Biochemist: The site on this target, a surface antigen, sets small nonpolar side chains beside aromatic rings and a carboxylate. A binder has to cover the greasy parts while accommodating the charge. We begin with a helical minibinder of 79 residues.

Target sequence: MTLRVFAAAGLALALAGCTTIAPQQQNAVEARWAGQPAGVFFAQFGPPTADVQSGGNTLYSWKGGYRNRKVPATYAKKPDGSRGKQTSPARTDYLSCSVQLTVSSDYVIRSVRLVGDRRQPGGPSWCEEVLAGAKAS

Starting binder: MSKKIEKKLKKAIKKLESEIDDIIQNYKKGKKYSEEEIERKYRWAKLFIKAMEKYSNSVVKKFIKLLKELKKIIEEVKQ

Structure prediction before any mutation:
Amino acid sequence: MTLRVFAAAGLALALAGCTTIAPQQQNAVEARWAGQPAGVFFAQFGPPTADVQSGGNTLYSWKGGYRNRKVPATYAKKPDGSRGKQTSPARTDYLSCSVQLTVSSDYVIRSVRLVGDRRQPGGPSWCEEVLAGAKAS
Amino acid sequence: MSKKIEKKLKKAIKKLESEIDDIIQNYKKGKKYSEEEIERKYRWAKLFIKAMEKYSNSVVKKFIKLLKELKKIIEEVKQ
Repeated sequence: MTLRVFAAAGLALALAGCTTIAPQQQNAVEARWAGQPAGVFFAQFGPPTADVQSGGNTLYSWKGGYRNRKVPATYAKKPDGSRGKQTSPARTDYLSCSVQLTVSSDYVIRSVRLVGDRRQPGGPSWCEEVLAGAKAS
Repeated sequence: MSKKIEKKLKKAIKKLESEIDDIIQNYKKGKKYSEEEIERKYRWAKLFIKAMEKYSNSVVKKFIKLLKELKKIIEEVKQ
């Protein structure tokens, strides 16, 4: 094929690419729970806080995983092993997890949107940790 | 693992069963309920029944009978 394969075909592919993957957000909670019965989710983590009909689906809101976590101050270390300057203050983390489930008319989880979460360095997010429950089958 | 899920579903169903029975008894005594209030309970109950169907028929059967009575109340409230 010649060098004249047109930029228009490439531009159309680029426009299709602009819509890719945005809904999937690479969220591990959705990876775990999509395809599962919504009742299994709510039986483990508590009932939904709200629901709204949306076309042929129901949007369920869920919030939980409340924890206060005390994080101590951090300090630099001098070459002799003694405590140096404070590098971060002590704090209390007020943790919660907030998600929205899209659930089909036959009560199957289609998707999970993370509404409120907390990143945790080197590990799962707070929602990933809180919502790591047993699945059906 | 499937036994743990069944226990949690049974617990959720028993809690909703108690709440729904209270609604039914209070309605018979003349308490007024909004349509949305009762329909929300019905929708949430359906979530657990659908998930439970393959684990325990006897628990599901009893709960379904209660939901049929709640459905009649919903229809009366709509009128």

Structural biologist: Every structure and outcome here is computed, with each effect judged from a model's assessment of the interface and nothing measured at the bench. The binder's first helix lies along target V40, A43 and Q44, while its second crosses target G39, F42, Y60 and Y107 near D51. Each variant is compared with the parent sequence, the best design up to that point.

Biochemist: What does L9→H/K50→A do to the binder?

Structural biologist: It is predicted to weaken binding greatly, and no reliable bound arrangement emerges. In the parent, L9 rests against target A43 and K50 against target Y107. A polar ring may suit the first spot poorly, and alanine may fall short of the second, but their effects can't be separated.

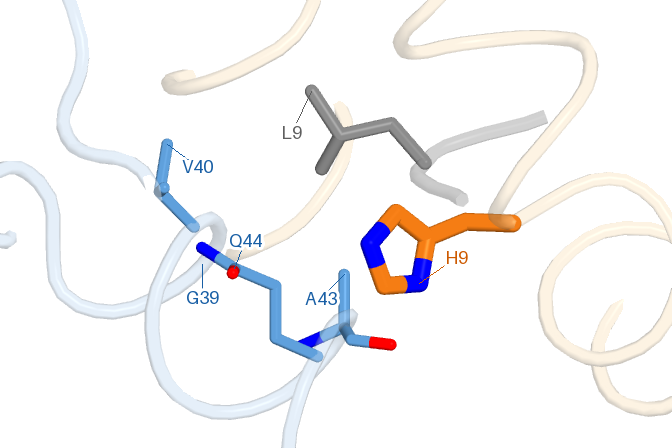
L9→H laid onto the parent's pose near target G39, V40, A43 and Q44, with the old side chain gray, the new one orange and target residues blue. Only one of the repeated predictions is pictured each time, with dashes for its possible hydrogen bonds; the text goes by what most predictions agree on, which may be fewer bonds.

Biochemist: And A51→N, in the binder's second helix?

Structural biologist: The calculation disfavors it. Asparagine touches target G39, as alanine does. Glycine has no side chain, so the helix can approach closely, probably leaving little room for an amide.

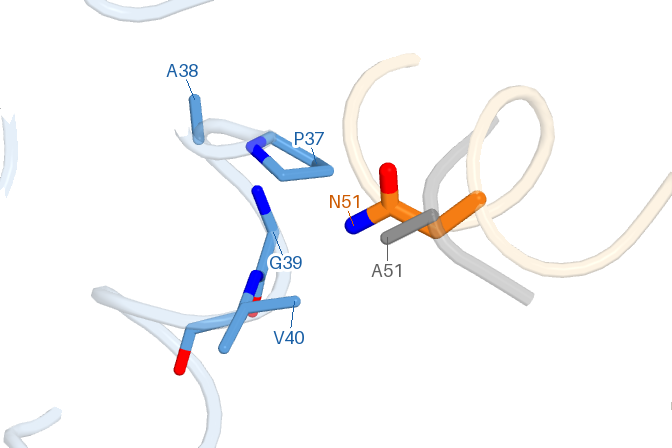
A51→N beside target P37, A38, G39 and V40.

Biochemist: What about a nonpolar side chain there, A51→L?

Structural biologist: That is expected to reduce affinity too. Leucine reaches target P37 and V40 as well as G39, but binder K50 loses target Y107. I infer that the bulk displaces the helix, despite the added contacts.

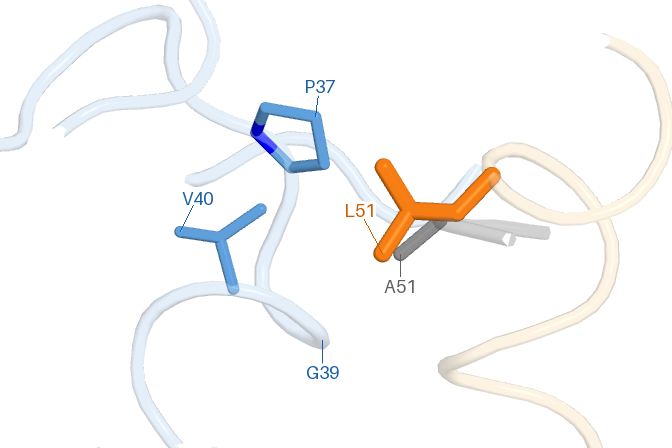
A51→L with target P37, G39 and V40.

Biochemist: How does I5→F fare in the first helix?

Structural biologist: Binding is predicted to weaken. Isoleucine spans target V40, A134 and K135, whereas phenylalanine keeps only V40. The rigid ring seems to fit poorly between the target's helix and its terminal loop.

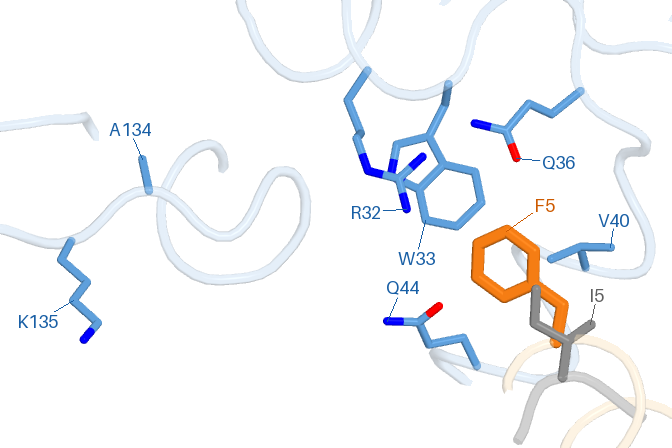
I5→F among target residues including V40, A134 and K135.

Biochemist: What happens with A51→Q?

Structural biologist: It is strongly disfavored by the calculation. The model can't place the binder with confidence, so there are no new contacts to read. A long polar side chain presumably crowds the spot where alanine meets target G39.

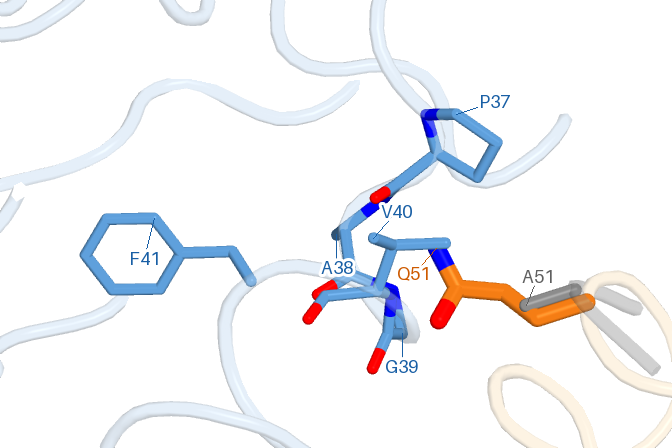
A51→Q laid onto the parent's pose, near target P37, A38, G39, V40 and F41.

Biochemist: And L47→K, in the second helix?

Structural biologist: A large drop in affinity is expected, again without a dependable docking. Leucine nestles among target F42, Y60 and Y107. Lysine would probably pay heavily to shed water from its charge among those rings.

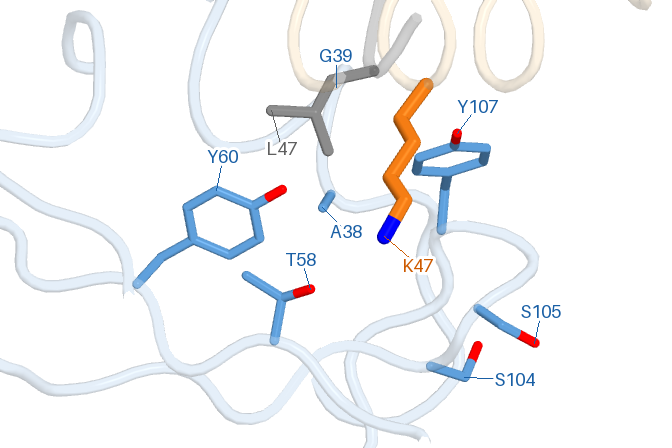
L47→K laid onto the parent's pose, near target residues including G39, Y60 and Y107.

Biochemist: How about A51→R?

Structural biologist: Arginine is predicted to weaken binding severely, and the binder's placement becomes uncertain. Every replacement for the alanine facing target G39 is larger and fares worse, whether polar, greasy or charged, which points to a lack of space.

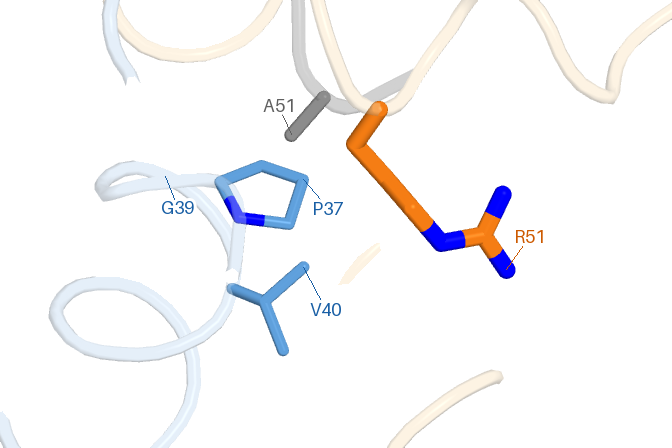
A51→R near target P37, G39 and V40.

Biochemist: What does F48→G do?

Structural biologist: It is disfavored by the calculation. The binder's ring covers target G39, F42 and A43, and glycine makes no consistent contact. Binder L9 picks up target V40, and binder W44 touches target T49 and hydrogen bonds to D51, but these apparently don't compensate. Glycine may also loosen the helix.

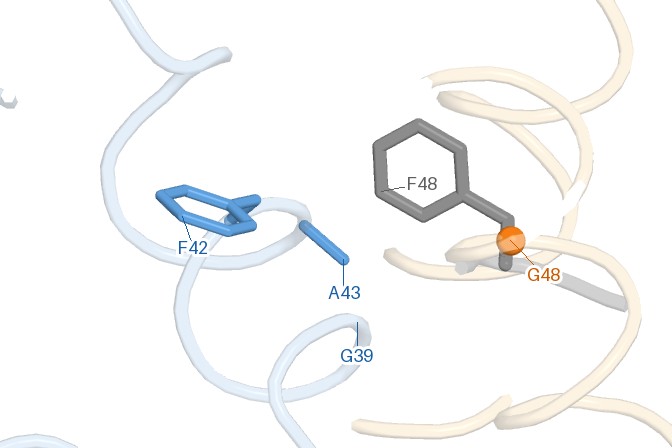
F48→G opposite target G39, F42 and A43.

Biochemist: And I5→V?

Structural biologist: This swap is predicted to strengthen binding, so the variant becomes the parent sequence. Valine keeps target V40 and A134 and lets go of K135, while binder L9 gains target V40. The helix may settle a little differently, though the contacts don't establish the cause.

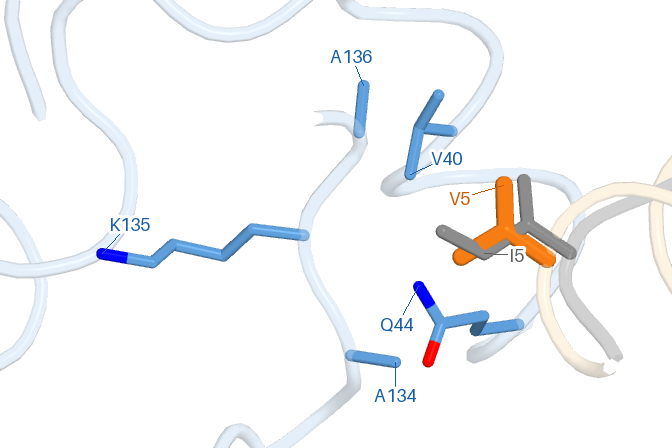
I5→V with target V40, Q44, A134, K135 and A136.

Biochemist: On that parent, what does L9→Q do?

Structural biologist: Affinity is expected to fall sharply. Leucine touches target V40 and A43, while glutamine holds neither. Binder V5 also loses both its partners, and binder K46 loses target Y107. This suggests that a nonpolar residue at position 9 helps seat the whole binder, consistent with the histidine variant.

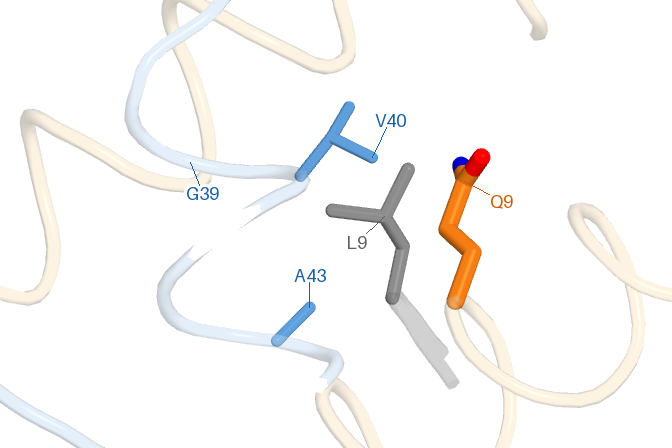
L9→Q near target G39, V40 and A43.

Biochemist: And the same side chain in the second helix, L47→Q?

Structural biologist: The calculation disfavors it. Glutamine hydrogen bonds to target Y60, and its backbone to that of target G39, but it gives up leucine's contacts with F42 and Y107. Binder L9, A12 and F48 each lose a contact too. The new bonds, and a few gains elsewhere, seem a poor trade for that nonpolar fit.

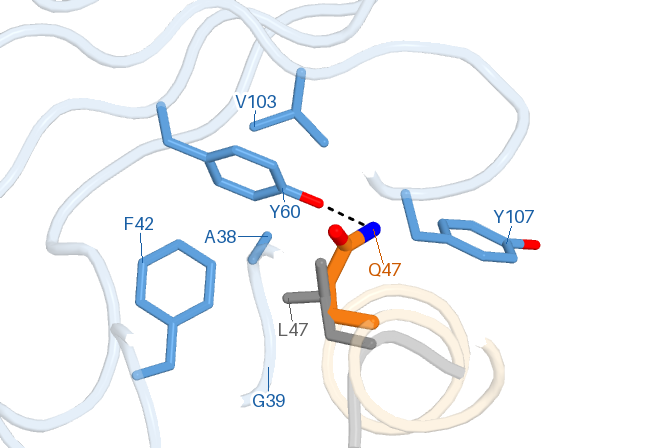
L47→Q among target residues including G39, F42, Y60 and Y107.

Biochemist: What of L47→W?

Structural biologist: It is predicted to weaken binding greatly, leaving no trustworthy complex. Tryptophan is hydrophobic, but probably too bulky for leucine's niche among target F42, Y60 and Y107. Size appears to matter alongside polarity.

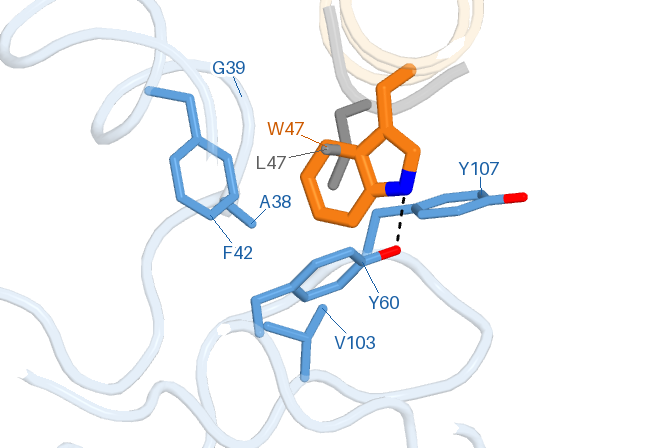
L47→W among target residues including F42, Y60 and Y107.

Biochemist: What about K54→P, in a binder loop?

Structural biologist: Proline is expected to enhance affinity, and it joins V5 in the parent sequence. Neither lysine nor proline touches the target consistently, so contacts don't explain this. Proline might stiffen the loop after the second helix, but that is conjecture.

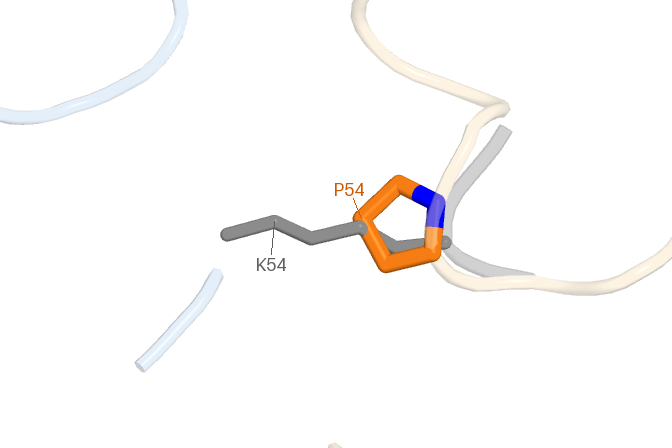
K54→P, with no target residue close enough to be drawn.

Biochemist: How does K8→G/A12→V come out?

Structural biologist: Predicted binding is essentially unchanged, and the parent stays. Binder K8 lies against target A43 and Q44, whereas glycine only grazes A43. Valine meets target A43, as alanine does. Both positions may be tolerant, or the swaps may offset each other.

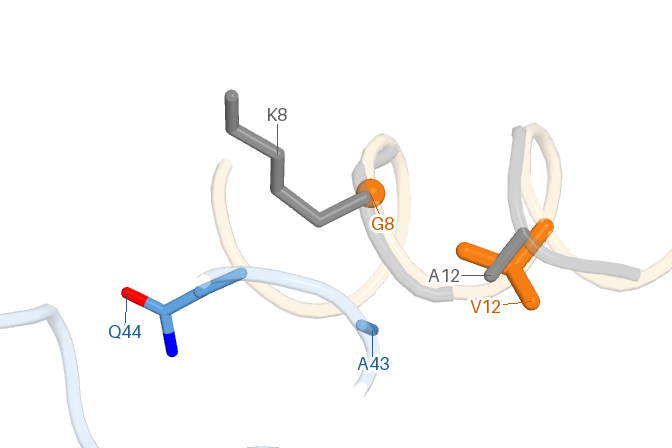
K8→G/A12→V beside target A43 and Q44.

Biochemist: And R43→L on the binder?

Structural biologist: The calculation is indifferent, so arginine stays. Its salt bridge to target D51 disappears, and leucine leans on target Y107, which binder L47 relinquishes. Binder R40 now pairs with target D51, which may cushion the loss.

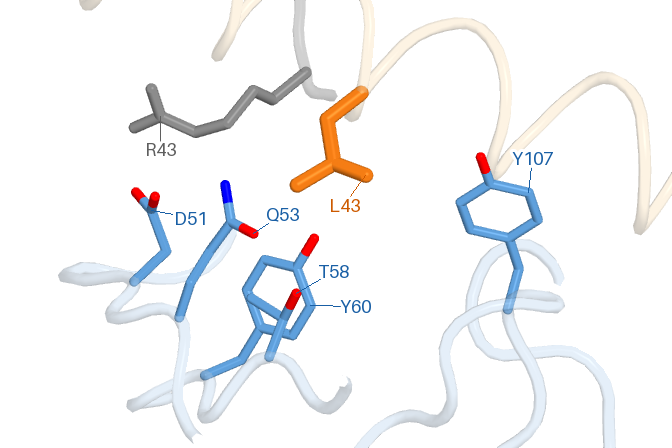
R43→L near target D51, Q53, T58, Y60 and Y107.

Biochemist: What does W44→M/F48→Y do?

Structural biologist: The pair is favored by the calculation, and both swaps enter the parent sequence. Tryptophan lies on target P47 and P48, while methionine touches P48 and F42. Tyrosine keeps phenylalanine's hold on target G39, F42 and A43. Binder R40 also gains a salt bridge to target D51, and binder R43 a hydrogen bond to target Q53. Flexible methionine may let the helix settle, but neither swap can be credited alone.

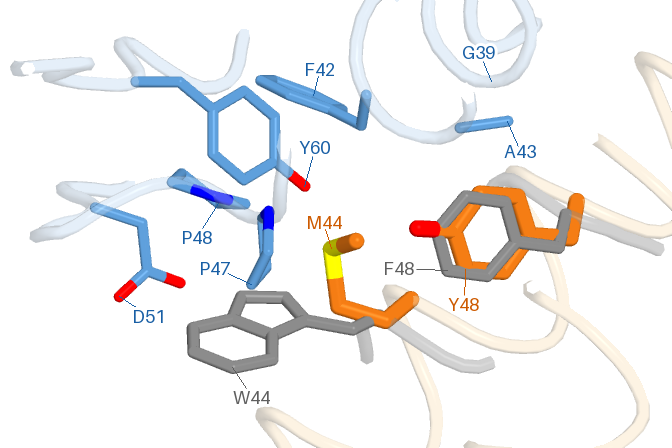
W44→M/F48→Y with target residues including G39, F42, A43, P48 and D51.

Biochemist: And K46→M?

Structural biologist: No real change in affinity is expected, so lysine remains. Both side chains rest against target Y107, suggesting that this contact depends on the hydrocarbon stretch more than the charge.

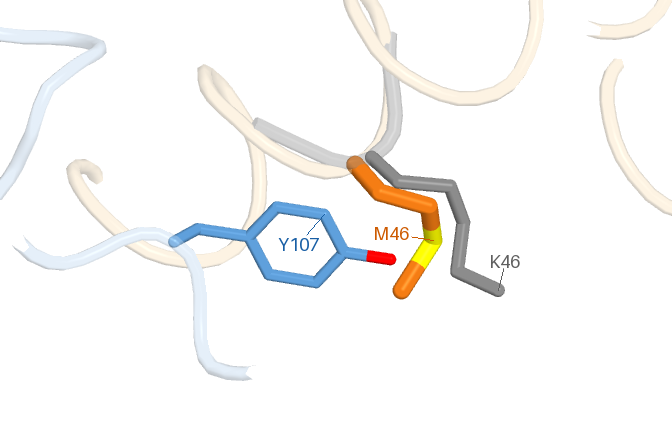
K46→M against target Y107.

Biochemist: What happens with the reversal, V5→I?

Structural biologist: Predicted binding holds about level, and valine is kept. Isoleucine regains target K135 alongside V40 and A134, to no evident benefit. Valine's earlier advantage doesn't show in this parent, so it may depend on the surrounding sequence.

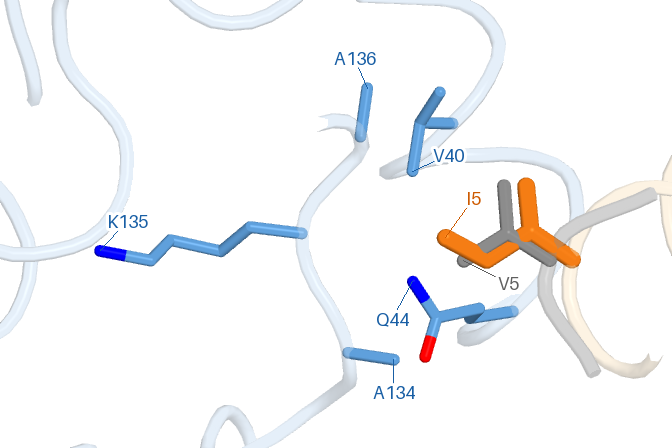
V5→I with target V40, Q44, A134, K135 and A136.

Biochemist: And the two together, V5→I/K46→M?

Structural biologist: The calculation neither favors nor disfavors the combination, and the parent stands. Isoleucine again adds target K135, and methionine takes lysine's place against target Y107. Binder M44 also reaches target Y60, without tipping the balance.

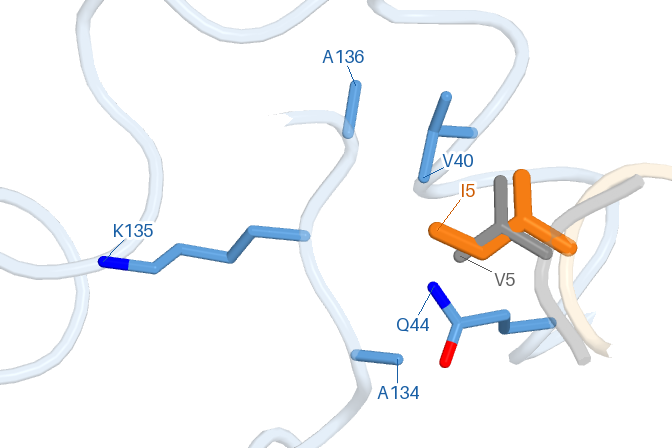
The V5→I swap of this variant, with target V40, Q44, A134, K135 and A136.

Biochemist: Which design comes out best overall?

Structural biologist: The one carrying I5→V/W44→M/F48→Y/K54→P. It is predicted to bind far more strongly than the starting design, with a confidently modelled interface.

Final binder: MSKKVEKKLKKAIKKLESEIDDIIQNYKKGKKYSEEEIERKYRMAKLYIKAMEPYSNSVVKKFIKLLKELKKIIEEVKQ

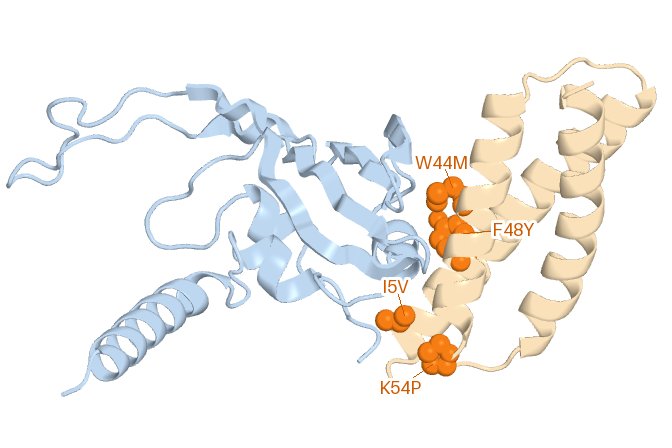
The final complex, with the target pale blue, the binder pale orange and the side chains that differ from the start as orange spheres.

Biochemist: So what does this target want from a binder?

Structural biologist: The predictions favor a closely fitted nonpolar core. That means leucine at binder position 47 among target F42, Y60 and Y107, an aromatic ring at 48 over target G39, F42 and A43, and alanine at 51 against target G39. On the first helix, they favor leucine at 9 against target A43, and valine or isoleucine at 5 between target V40 and A134.

Around that core, binder position 46 accepts lysine or methionine beside target Y107. Arginines at binder 40 and 43 pair with target D51, though the one at 43 is replaceable. Methionine at 44 is favored in company with tyrosine at 48, and proline at 54 helps without touching the target.

The predictions argue against enlarging binder position 51, putting polar side chains at 9 or 47, forcing tryptophan into 47 or phenylalanine into 5, and stripping the ring from 48. Extra contacts or hydrogen bonds are not expected to improve affinity when they disturb the core's fit.